Sequence changes in a nanobody against a bacterial short chain dehydrogenase

Target, a bacterial short chain dehydrogenase: MDAFAAFVISERGTPQVLVNNAGIGRFNPLVDLSLADWDDTMGVNVRSLYLVTRAFLKGMLDAGTGTIVNIASLAGKNGVEGGTAYCASKHAVLGFSKALMLEVRKRGVRVVAVCPGSVATPFAEKGARVRHNRDRVLMAEDVAHAVLATLTASDRAMISELDIRPTNP

Starting nanobody binder, numbered sequentially along the chain: EVKLVESGGGLVQPGGSLRLSCAASGSIFPWVLLGWYRQTPGKQRDLVADIFIDGETDYGDSVKGRFTISRDNTKNTVYLQMNSLKPEDTAVYYCYGFQINGREYWGQGTQVTVSS

Modelled complex:
């Protein structure tokens, strides 16, 4: 079962990096998408993002430094057939990220959205019975490398939004 | 086995005070948010108060100024000090917790009854 996950790196009790990895997808034609699926998607992908970010943001603002990386999706910029709840939630992650970035950037806190395309997962590789060409999807380490790139940008620059895609889908 | 265990409920006269406690155990994951909701029969659970890991708090409008939430991170315990209690505060009070891994937990609830 996919769930929201977050990771915090702190120094001397002060949060330095927060990575929010909001990530369930419930896919169905809208007429077959249950209210429970909708609520779970918005709860896991958006509500959890708000709760975790709020818990650590004040510490970053008080320190005058910090980076928040939100893992969204290309579905936050596009439509996917059967993905009404999923796309809505990922669009919300991007909207949240843009608004927060404007709110906090003058106080030394960076906010970055990373938008991956298709990523291989243990569930997709095992349970879906779909042929997966590892050269045609991203691996988790590809996304991690993109995240690292956003963290290592010089202090004068912020990679505020980054797409990462399979080269040959 | 993650558990939230409430204590401190009971019967109290209008104008009285109670202090609720909720002990959180069974997990290595930080508790990003701990709090209290209350429910009367036939209604949804309403937020009473919550407190984030950094100490920031929220209160429901009907309890502002009368209730105080606090937490002791060394004991993973959240407290609700309820003063100036009114009959409309009668409800089952549930402890709520949200962890950094995105999971939510509820206690079994403790009854608070405000009656003469």
């Amino acid at each position: 079962m996919d769930a929201f996950a977050a990771f915090v790196i702190s120094e001397r009790g002060t949060p330095q990096v927060l990575v929010n990895n909001a990530g369930i997808g419930r896919f169905n034609p809208l007429v077959d998408l249950s209210l429970a699926d909708w609520d779970d998607t918005m709860g896991v992908n958006v509500r959890s993002l708000y709760l975790v970010t709020r818990a650590f943001l004040k510490g970053m603002l008080d320190a005058g430094t910090g980076t928040i990386v939100n893992i969204a999706s290309l579905a936050g910029k596009n439509g996917v057939e059967g993905g009404t709840a999923y796309c809505a939630s990922k669009h919300a992650v991007l909207g949240f990220s843009k608004a927060l970035m404007l709110e906090v950037r003058k106080r030394g806190v960076r906010v970055v959205a990373v938008c991956p395309g298709s990523v291989a997962t243990p569930f997709a590789e095992k349970g879906a019975r779909v042929r997966h060409n590892r050269d045609r999807v991203l691996m988790a380490e590809d996304v991690a490398h993109a995240v690292l790139a956003t963290l290592t940008a010089s202090d004068r620059a912020m990679i505020s939004e980054l797409d990462i895609r399979p080269t040959n889908p | 086995e993650v558990k939230l265990v409430e204590s401190g409920g009971g019967l109290v006269q209008p104008g009285g005070s109670l202090r609720l406690s909720c002990a959180a155990s069974g997990s290595i994951f930080p508790w990003v948010l701990l709090g209290w909701y209350r429910q009367t029969p036939g209604k949804q659970r309403d937020l009473v108060a919550d407190i984030f890991i950094d100490g920031e708090t929220d209160y429901g409008d009907s309890v502002k100024g009368r209730f105080t939430i606090s937490r002791d991170n060394t004991k993973n315990t959240v407290y609700l000090q309820m003063n100036s209690l009114k009959p409309e505060d009668t409800a089952v009070y549930y402890c709520y917790g949200f962890q950094i891994n995105g999971r939510e937990y509820w206690g079994q609830g403790t009854q608070v009854t405000v009656s003469s």

All structures here are computed models of the binder with its target, and the binding outcomes are predictions drawn from them, not measurements.

1. What does p.Gly102Leu do in the binder's CDR3 loop, where glycine only grazes target Phe4 and Ser48? Predicted binding stays about the same, so the starting design remains the parent sequence on which the next mutant is built. Leucine rests against target Phe4, Ala22 and Ser48. There seems to be room for a side chain here, although these added contacts bring no clear benefit.

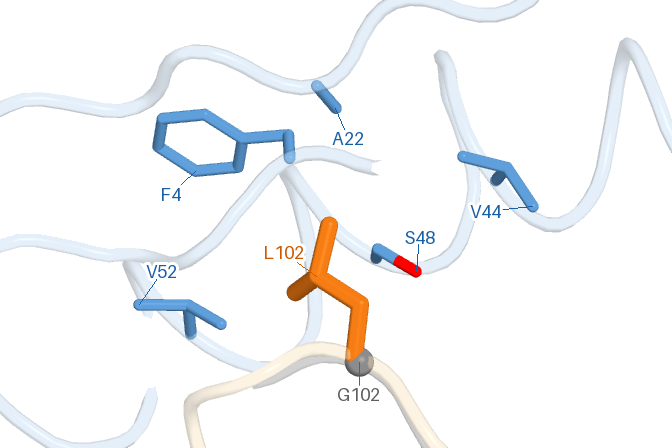
Close-up of p.Gly102Leu, with the old side chain in gray, the new one in orange, and target Phe4, Ala22, Val44, Ser48 and Val52 in blue. Dashes in these pictures mark polar contacts in a single prediction; the text goes by what most predictions agree on, which may be fewer bonds.

2. How does the binder respond to p.Phe98Met, which replaces a CDR3 ring lying against target Ser48, Leu51 and Val52? The predicted effect is strongly negative, and Phe98 stays. The mutant cannot be placed reliably on the target. Methionine is also hydrophobic, but its flexible chain may be a poor substitute for a broad, rigid ring on this helical surface.

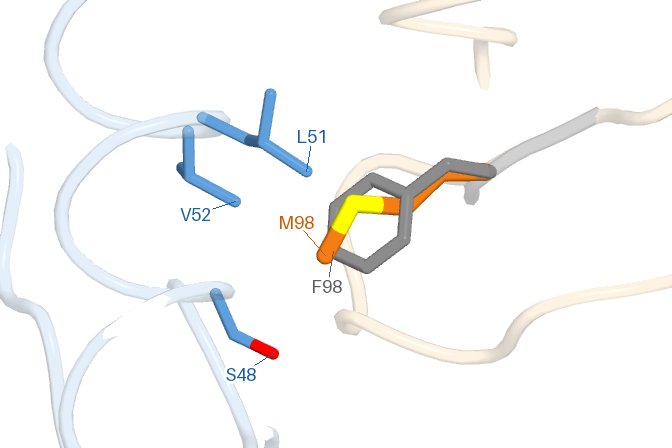
The p.Phe98Met change beside target Ser48, Leu51 and Val52.

3. What if p.Phe98Arg puts a charged side chain where that ring meets target Ser48, Leu51 and Val52? This is predicted to impair binding severely and is not kept. No dependable arrangement of the complex emerges. Burying a positive charge on a largely nonpolar patch is probably costly, particularly with target Arg47 nearby.

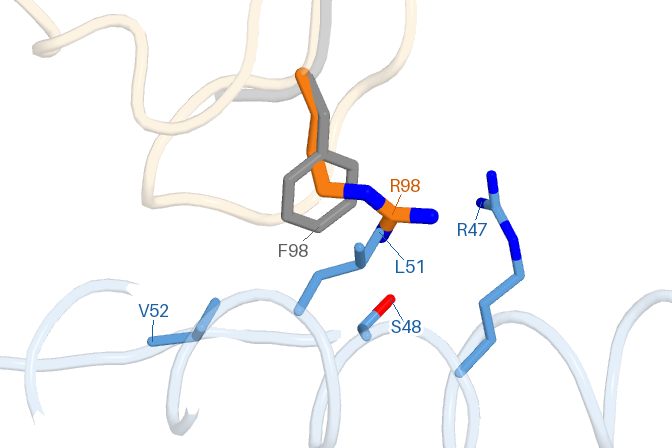
The p.Phe98Arg mutant laid onto the parent's pose, with target Arg47, Ser48, Leu51 and Val52.

4. Does p.Ile100Leu make a difference in CDR3, where the binder's isoleucine leans on target Phe56? The predicted effect is neutral, and the parent sequence keeps Ile100. Leucine reaches target Ala6 and Val52 as well as Phe56. The two isomers share their size and hydrophobic character, which may let them serve about equally well.

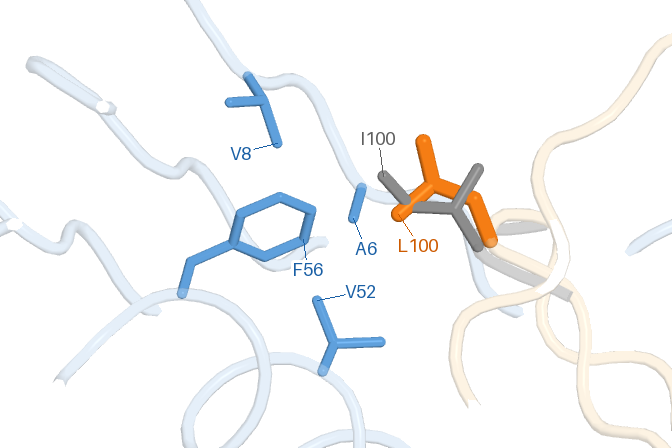
The p.Ile100Leu change among target Ala6, Val8, Val52 and Phe56.

5. What follows from p.Glu56Arg, a charge reversal at a binder CDR2 residue that lies against target Lys58? Predicted binding is greatly impaired, and the change is dropped. The model gives no trustworthy placement for this mutant. A likely cause is repulsion, since the arginine would face the positive charges of target Arg54 and Lys58.

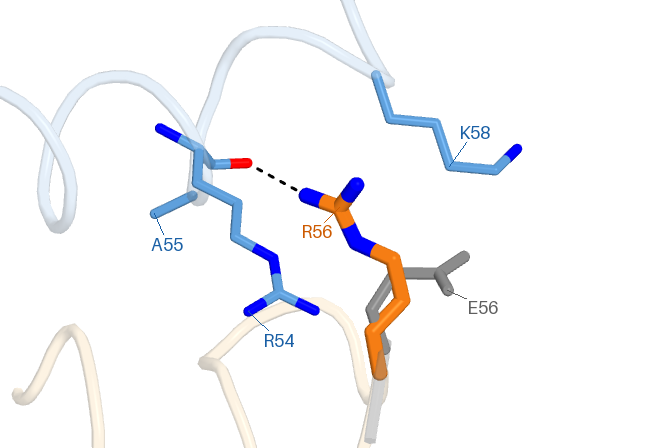
The p.Glu56Arg change near target Arg54, Ala55 and Lys58.

6. How does p.Ile100Phe fare, exchanging the binder's aliphatic contact with target Phe56 for an aromatic side chain? Its predicted effect is sharply negative, so the parent sequence stands. The binder's position becomes too uncertain to read contacts from. Given that leucine is tolerated, the ring is probably too bulky or rigid for this space.

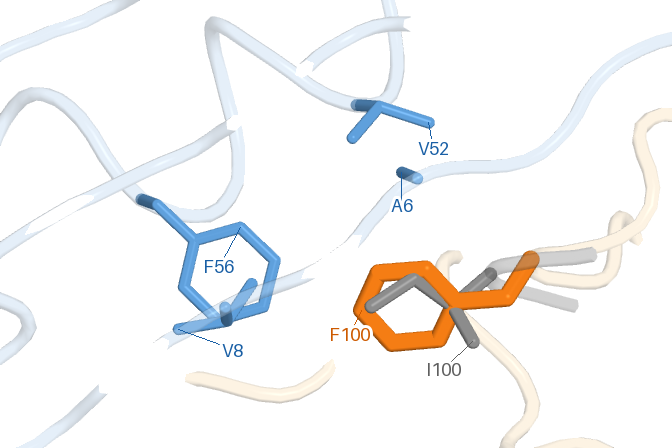
The p.Ile100Phe change with target Ala6, Val8, Val52 and Phe56.

7. What happens when p.Phe52Gln and p.Asp54Ile are combined in CDR2? In the parent sequence, binder Phe52 covers target Leu51, Arg54 and Ala55, while binder Asp54 lightly brushes target Ala55 and Lys58. The pair is predicted to impair binding heavily, and neither change is retained. The mutant has no well-defined docking position. Loss of the aromatic surface is a plausible cause, but its effect cannot be separated from that of replacing the aspartate.

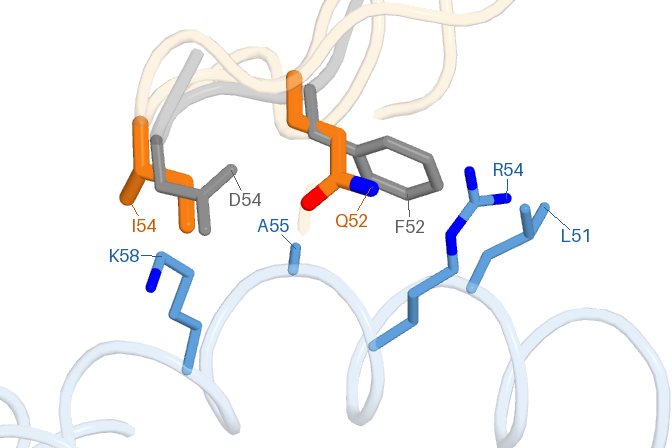
The p.Phe52Gln and p.Asp54Ile changes beside target Leu51, Arg54, Ala55 and Lys58.

8. What comes of p.Glu56Asp, which shortens the acidic binder residue resting against target Lys58? It is predicted to improve binding, and this mutant becomes the parent sequence. Asp56 forms salt bridges with target Arg54 and Lys58. The charge is unchanged, so the shorter chain probably holds its carboxylate in a better place between these basic residues.

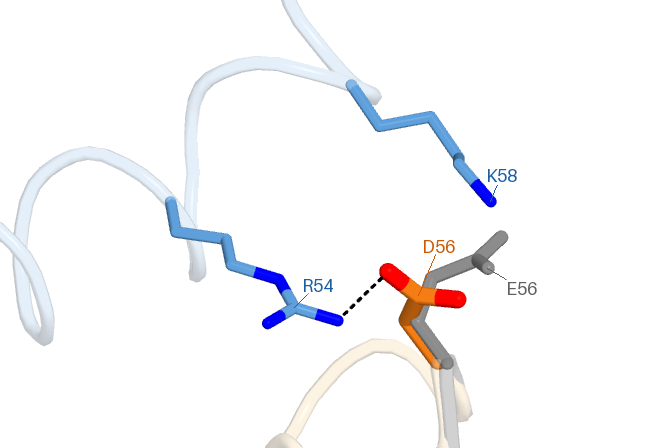
The p.Glu56Asp change with target Arg54 and Lys58.

9. What does the same shortening do in CDR3, where p.Glu104Asp alters the binder's salt bridge partner for target Arg47? Predicted binding is essentially unchanged, and Glu104 is kept. Aspartate makes only marginal contact with Arg47, presumably for lack of reach. The contacts do not explain why losing the bridge costs so little.

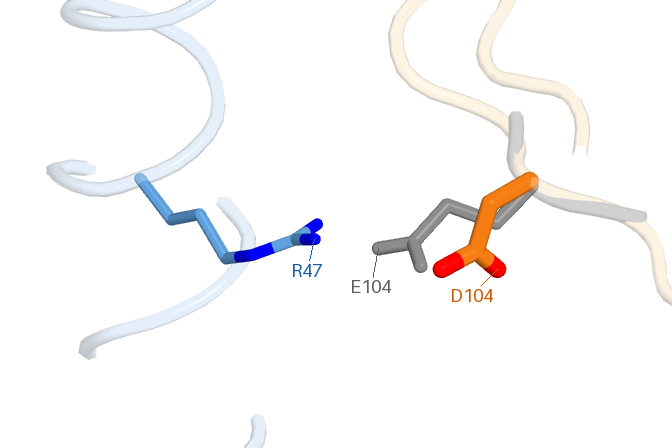
The p.Glu104Asp change next to target Arg47.

10. How do p.Val32Phe and p.Phe98Thr act together? Binder Val32, in CDR1, skims target Leu51, Val52, Ala55 and Phe56, and binder Phe98 sits against target Ser48, Leu51 and Val52. The predicted effect is very negative, and both changes are discarded. The modeled complex is unreliable. Threonine may leave a gap where the ring was, and the new phenylalanine may crowd the target helix, but either or both could be responsible.

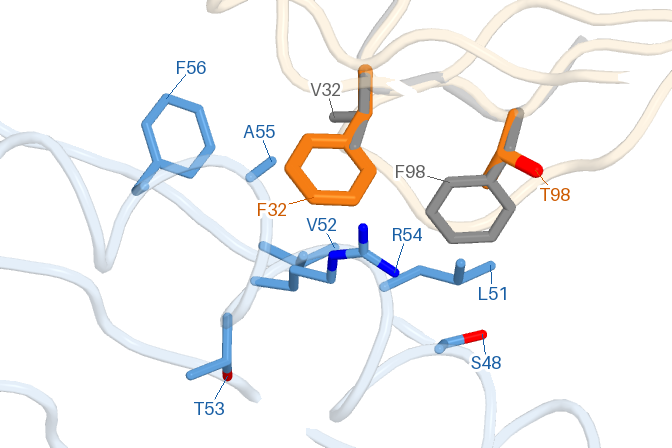
The mutant carrying p.Val32Phe and p.Phe98Thr laid onto the parent's pose, with target Ser48 and Leu51 through Phe56.

11. What is the result of p.Asp58Arg, at a binder CDR2 position that forms a salt bridge with target Arg54? The change is predicted to impair binding greatly, so Asp58 remains. The binder shifts on the target, leaving its new arginine near the like charge of target Arg47. Binder Val32 now presses on target Leu51, and binder Asp54 pairs with target Arg54. These contacts apparently cannot make up for the lost bridge and added repulsion.

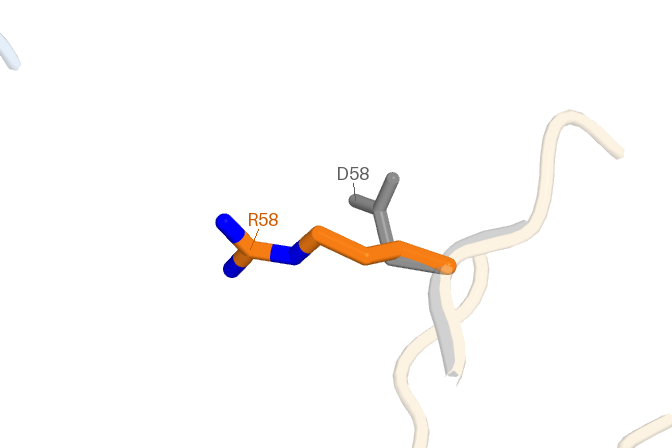
The p.Asp58Arg change with the parent binder laid onto the new pose and no target residue close enough to draw.

12. What about p.Asp58Trp together with p.Asn101Ser? Binder Asp58 pairs with target Arg54, while binder Asn101, in CDR3, has only faint contact with target Ala3 and Phe4. The predicted effect is negative, and the parent sequence is retained. Trp58 finds no lasting partner, although the backbone of Ser101 hydrogen bonds to that of target Phe4, and binder Ile100 gains contact with target Ala6. The missing salt bridge may outweigh these gains, though neither change is tested alone.

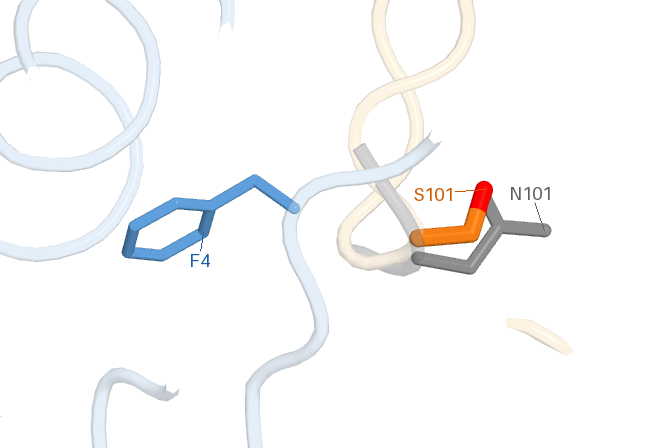
The p.Asn101Ser change beside target Phe4.

13. Does it matter if p.Phe98Tyr adds a hydroxyl to the binder ring seated on target Ser48, Leu51 and Val52? A large impairment of binding is predicted, and phenylalanine stays. The mutant's placement is too doubtful to assign contacts. The hydroxyl may lack room or a hydrogen bonding partner. Taken with methionine and arginine, this suggests a site that selects for both the shape and the nonpolar character of phenylalanine.

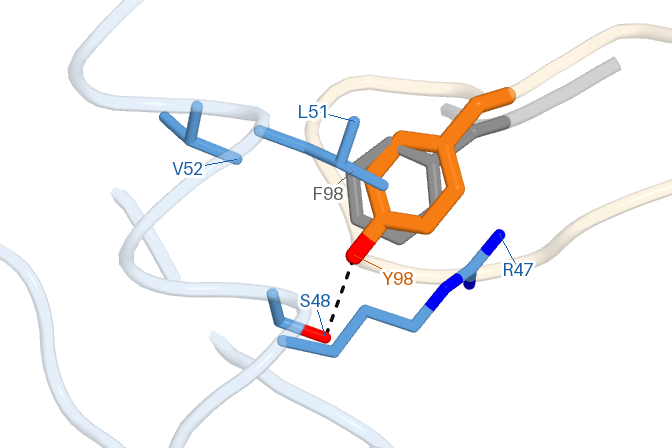
The p.Phe98Tyr change with target Arg47, Ser48, Leu51 and Val52.

14. What happens when p.Ile100Val trims the binder side chain that meets target Phe56? This is predicted to impair binding, and it is not carried forward. Valine loses the Phe56 contact and only just reaches target Phe4 and Ala6. The position appears to have a narrow size preference, with valine too small, phenylalanine too large, and isoleucine or leucine fitting between them.

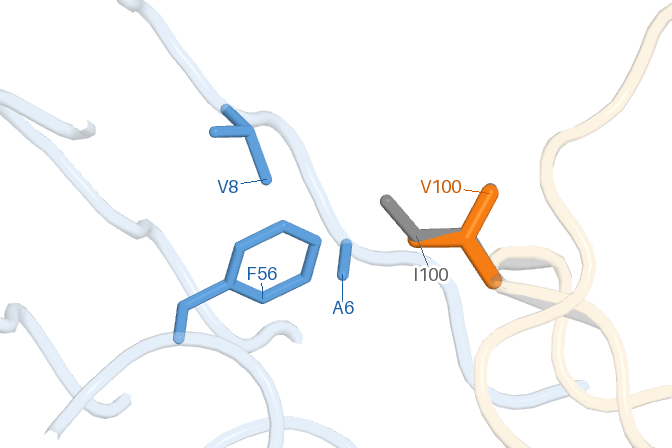
The p.Ile100Val change near target Ala6, Val8 and Phe56.

15. How does p.Gly102Met play out at the binder glycine that lightly contacts target Phe4 and Ser48? The predicted effect is positive, and Met102 joins Asp56 in the parent sequence. Methionine nestles among target Ala3, Phe4, Asn20, Ala22, Ser48 and Val52, while binder Ile100 gains a hydrogen bond from its backbone to that of target Ala5. The long, unbranched side chain probably follows this recess better than the branched leucine does.

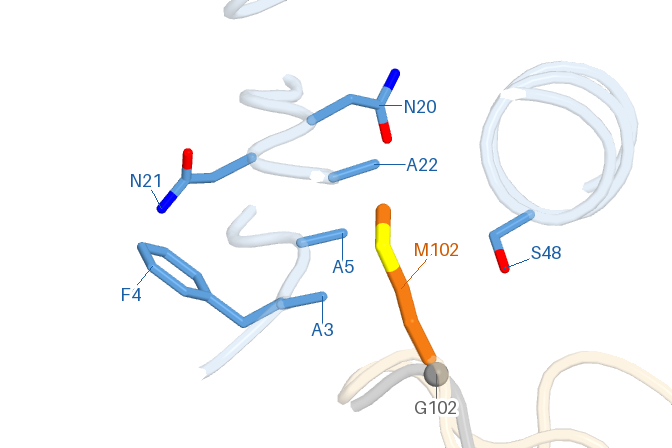
The p.Gly102Met change among target Ala3, Phe4, Ala5, Asn20, Asn21, Ala22 and Ser48.

16. What do p.Asp54Asn and p.Ile100Leu do as a pair? Binder Asp54 has glancing contact with target Ala55 and Lys58. Binder Ile100 now lies against target Ala5, Phe7 and Phe56 and shares a backbone hydrogen bond with Ala5. Together the changes are predicted to improve binding, and both enter the parent sequence. Asn54 hydrogen bonds to the backbone of target Ala55, and Leu100 preserves the interactions with Ala5 and Phe56 but not Phe7. Binder Asp56 now has its salt bridge with target Lys58, losing the one to Arg54. Asparagine can donate a hydrogen bond where aspartate cannot, which may explain the gain. Leucine alone is neutral in an earlier parent, but it could contribute alongside Met102.

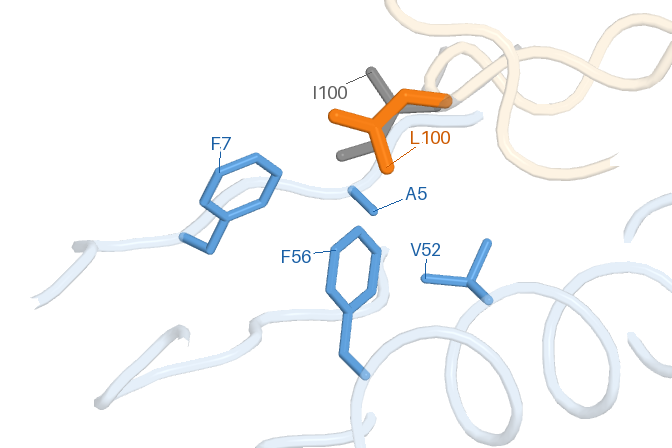
The p.Ile100Leu change with target Ala5, Phe7, Val52 and Phe56.

17. What is the effect of p.Val32Trp, where the binder's valine sits loosely by target Leu51, Val52 and Ala55? The prediction is strongly negative, and Val32 is kept. No convincing docked arrangement is found. Light contact need not mean spare room, and the large indole ring probably cannot fit between CDR1 and the target helix.

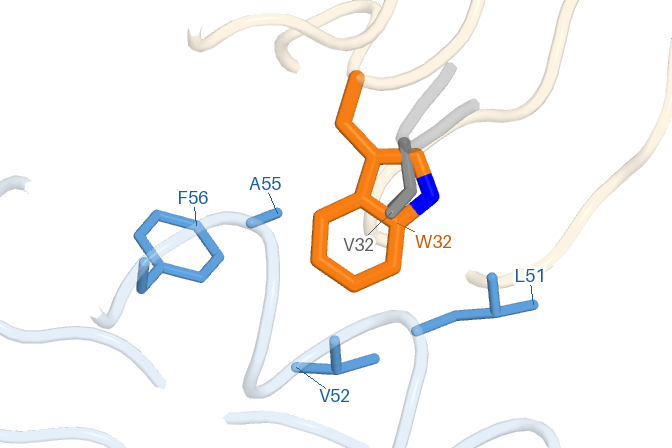
The p.Val32Trp change beside target Leu51, Val52, Ala55 and Phe56.

18. How does a mutant with p.Val32Thr and p.Arg103Leu compare? Binder Val32 grazes target Leu51, Val52 and Ala55, and binder Arg103, in CDR3, has no consistent contact with the target. The combination is predicted to impair binding, leaving the parent sequence as it is. Thr32 makes the same light contacts, and Leu103 likewise finds no regular partner, so the contacts do not explain the result. A hydroxyl beside nonpolar residues might be unfavorable, but neither change can be singled out.

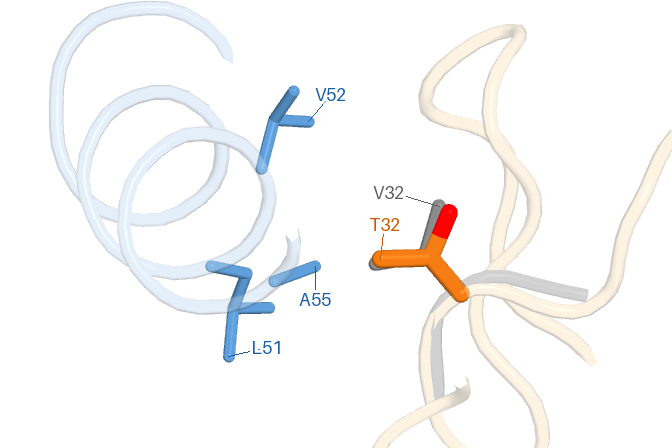
The p.Val32Thr change near target Leu51, Val52 and Ala55.

The best design overall carries p.Asp54Asn, p.Glu56Asp, p.Ile100Leu and p.Gly102Met. Its predicted binding is far better than that of the starting nanobody, and its interface is modeled with moderate confidence.

Final sequence: EVKLVESGGGLVQPGGSLRLSCAASGSIFPWVLLGWYRQTPGKQRDLVADIFINGDTDYGDSVKGRFTISRDNTKNTVYLQMNSLKPEDTAVYYCYGFQLNMREYWGQGTQVTVSS

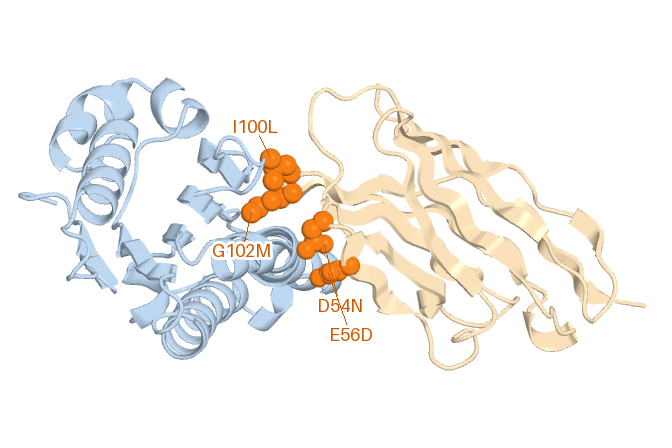
The whole final complex, with the target in pale blue, the binder in pale orange and the side chains that differ from the start as orange spheres.

For this target, the predictions favor a hydrophobic center bordered by acidic residues. Binder Phe98 covers target Ser48, Leu51 and Val52, and binder Phe52 covers target Leu51, Arg54 and Ala55. Binder Ile53 and a leucine or isoleucine at position 100 meet target Phe56. A flexible methionine suits binder position 102, reaching the target loops around Phe4 and Ala22, with a neighboring backbone hydrogen bond to target Ala5.

Around that center, the models favor aspartates at binder positions 56 and 58, facing target Lys58 and Arg54. Binder Asn54, tested only together with Leu100, adds a hydrogen bond to target Ala55. Binder Tyr96 and Glu104 engage target Arg47, although aspartate does about as well at 104.

The predictions argue against replacing binder Phe98, even with tyrosine, and against arginine at 56 or 58, valine or phenylalanine at 100, and a bulky ring at 32. They also counsel caution in counting on extra contacts alone, since side chain shape and charge appear to matter more.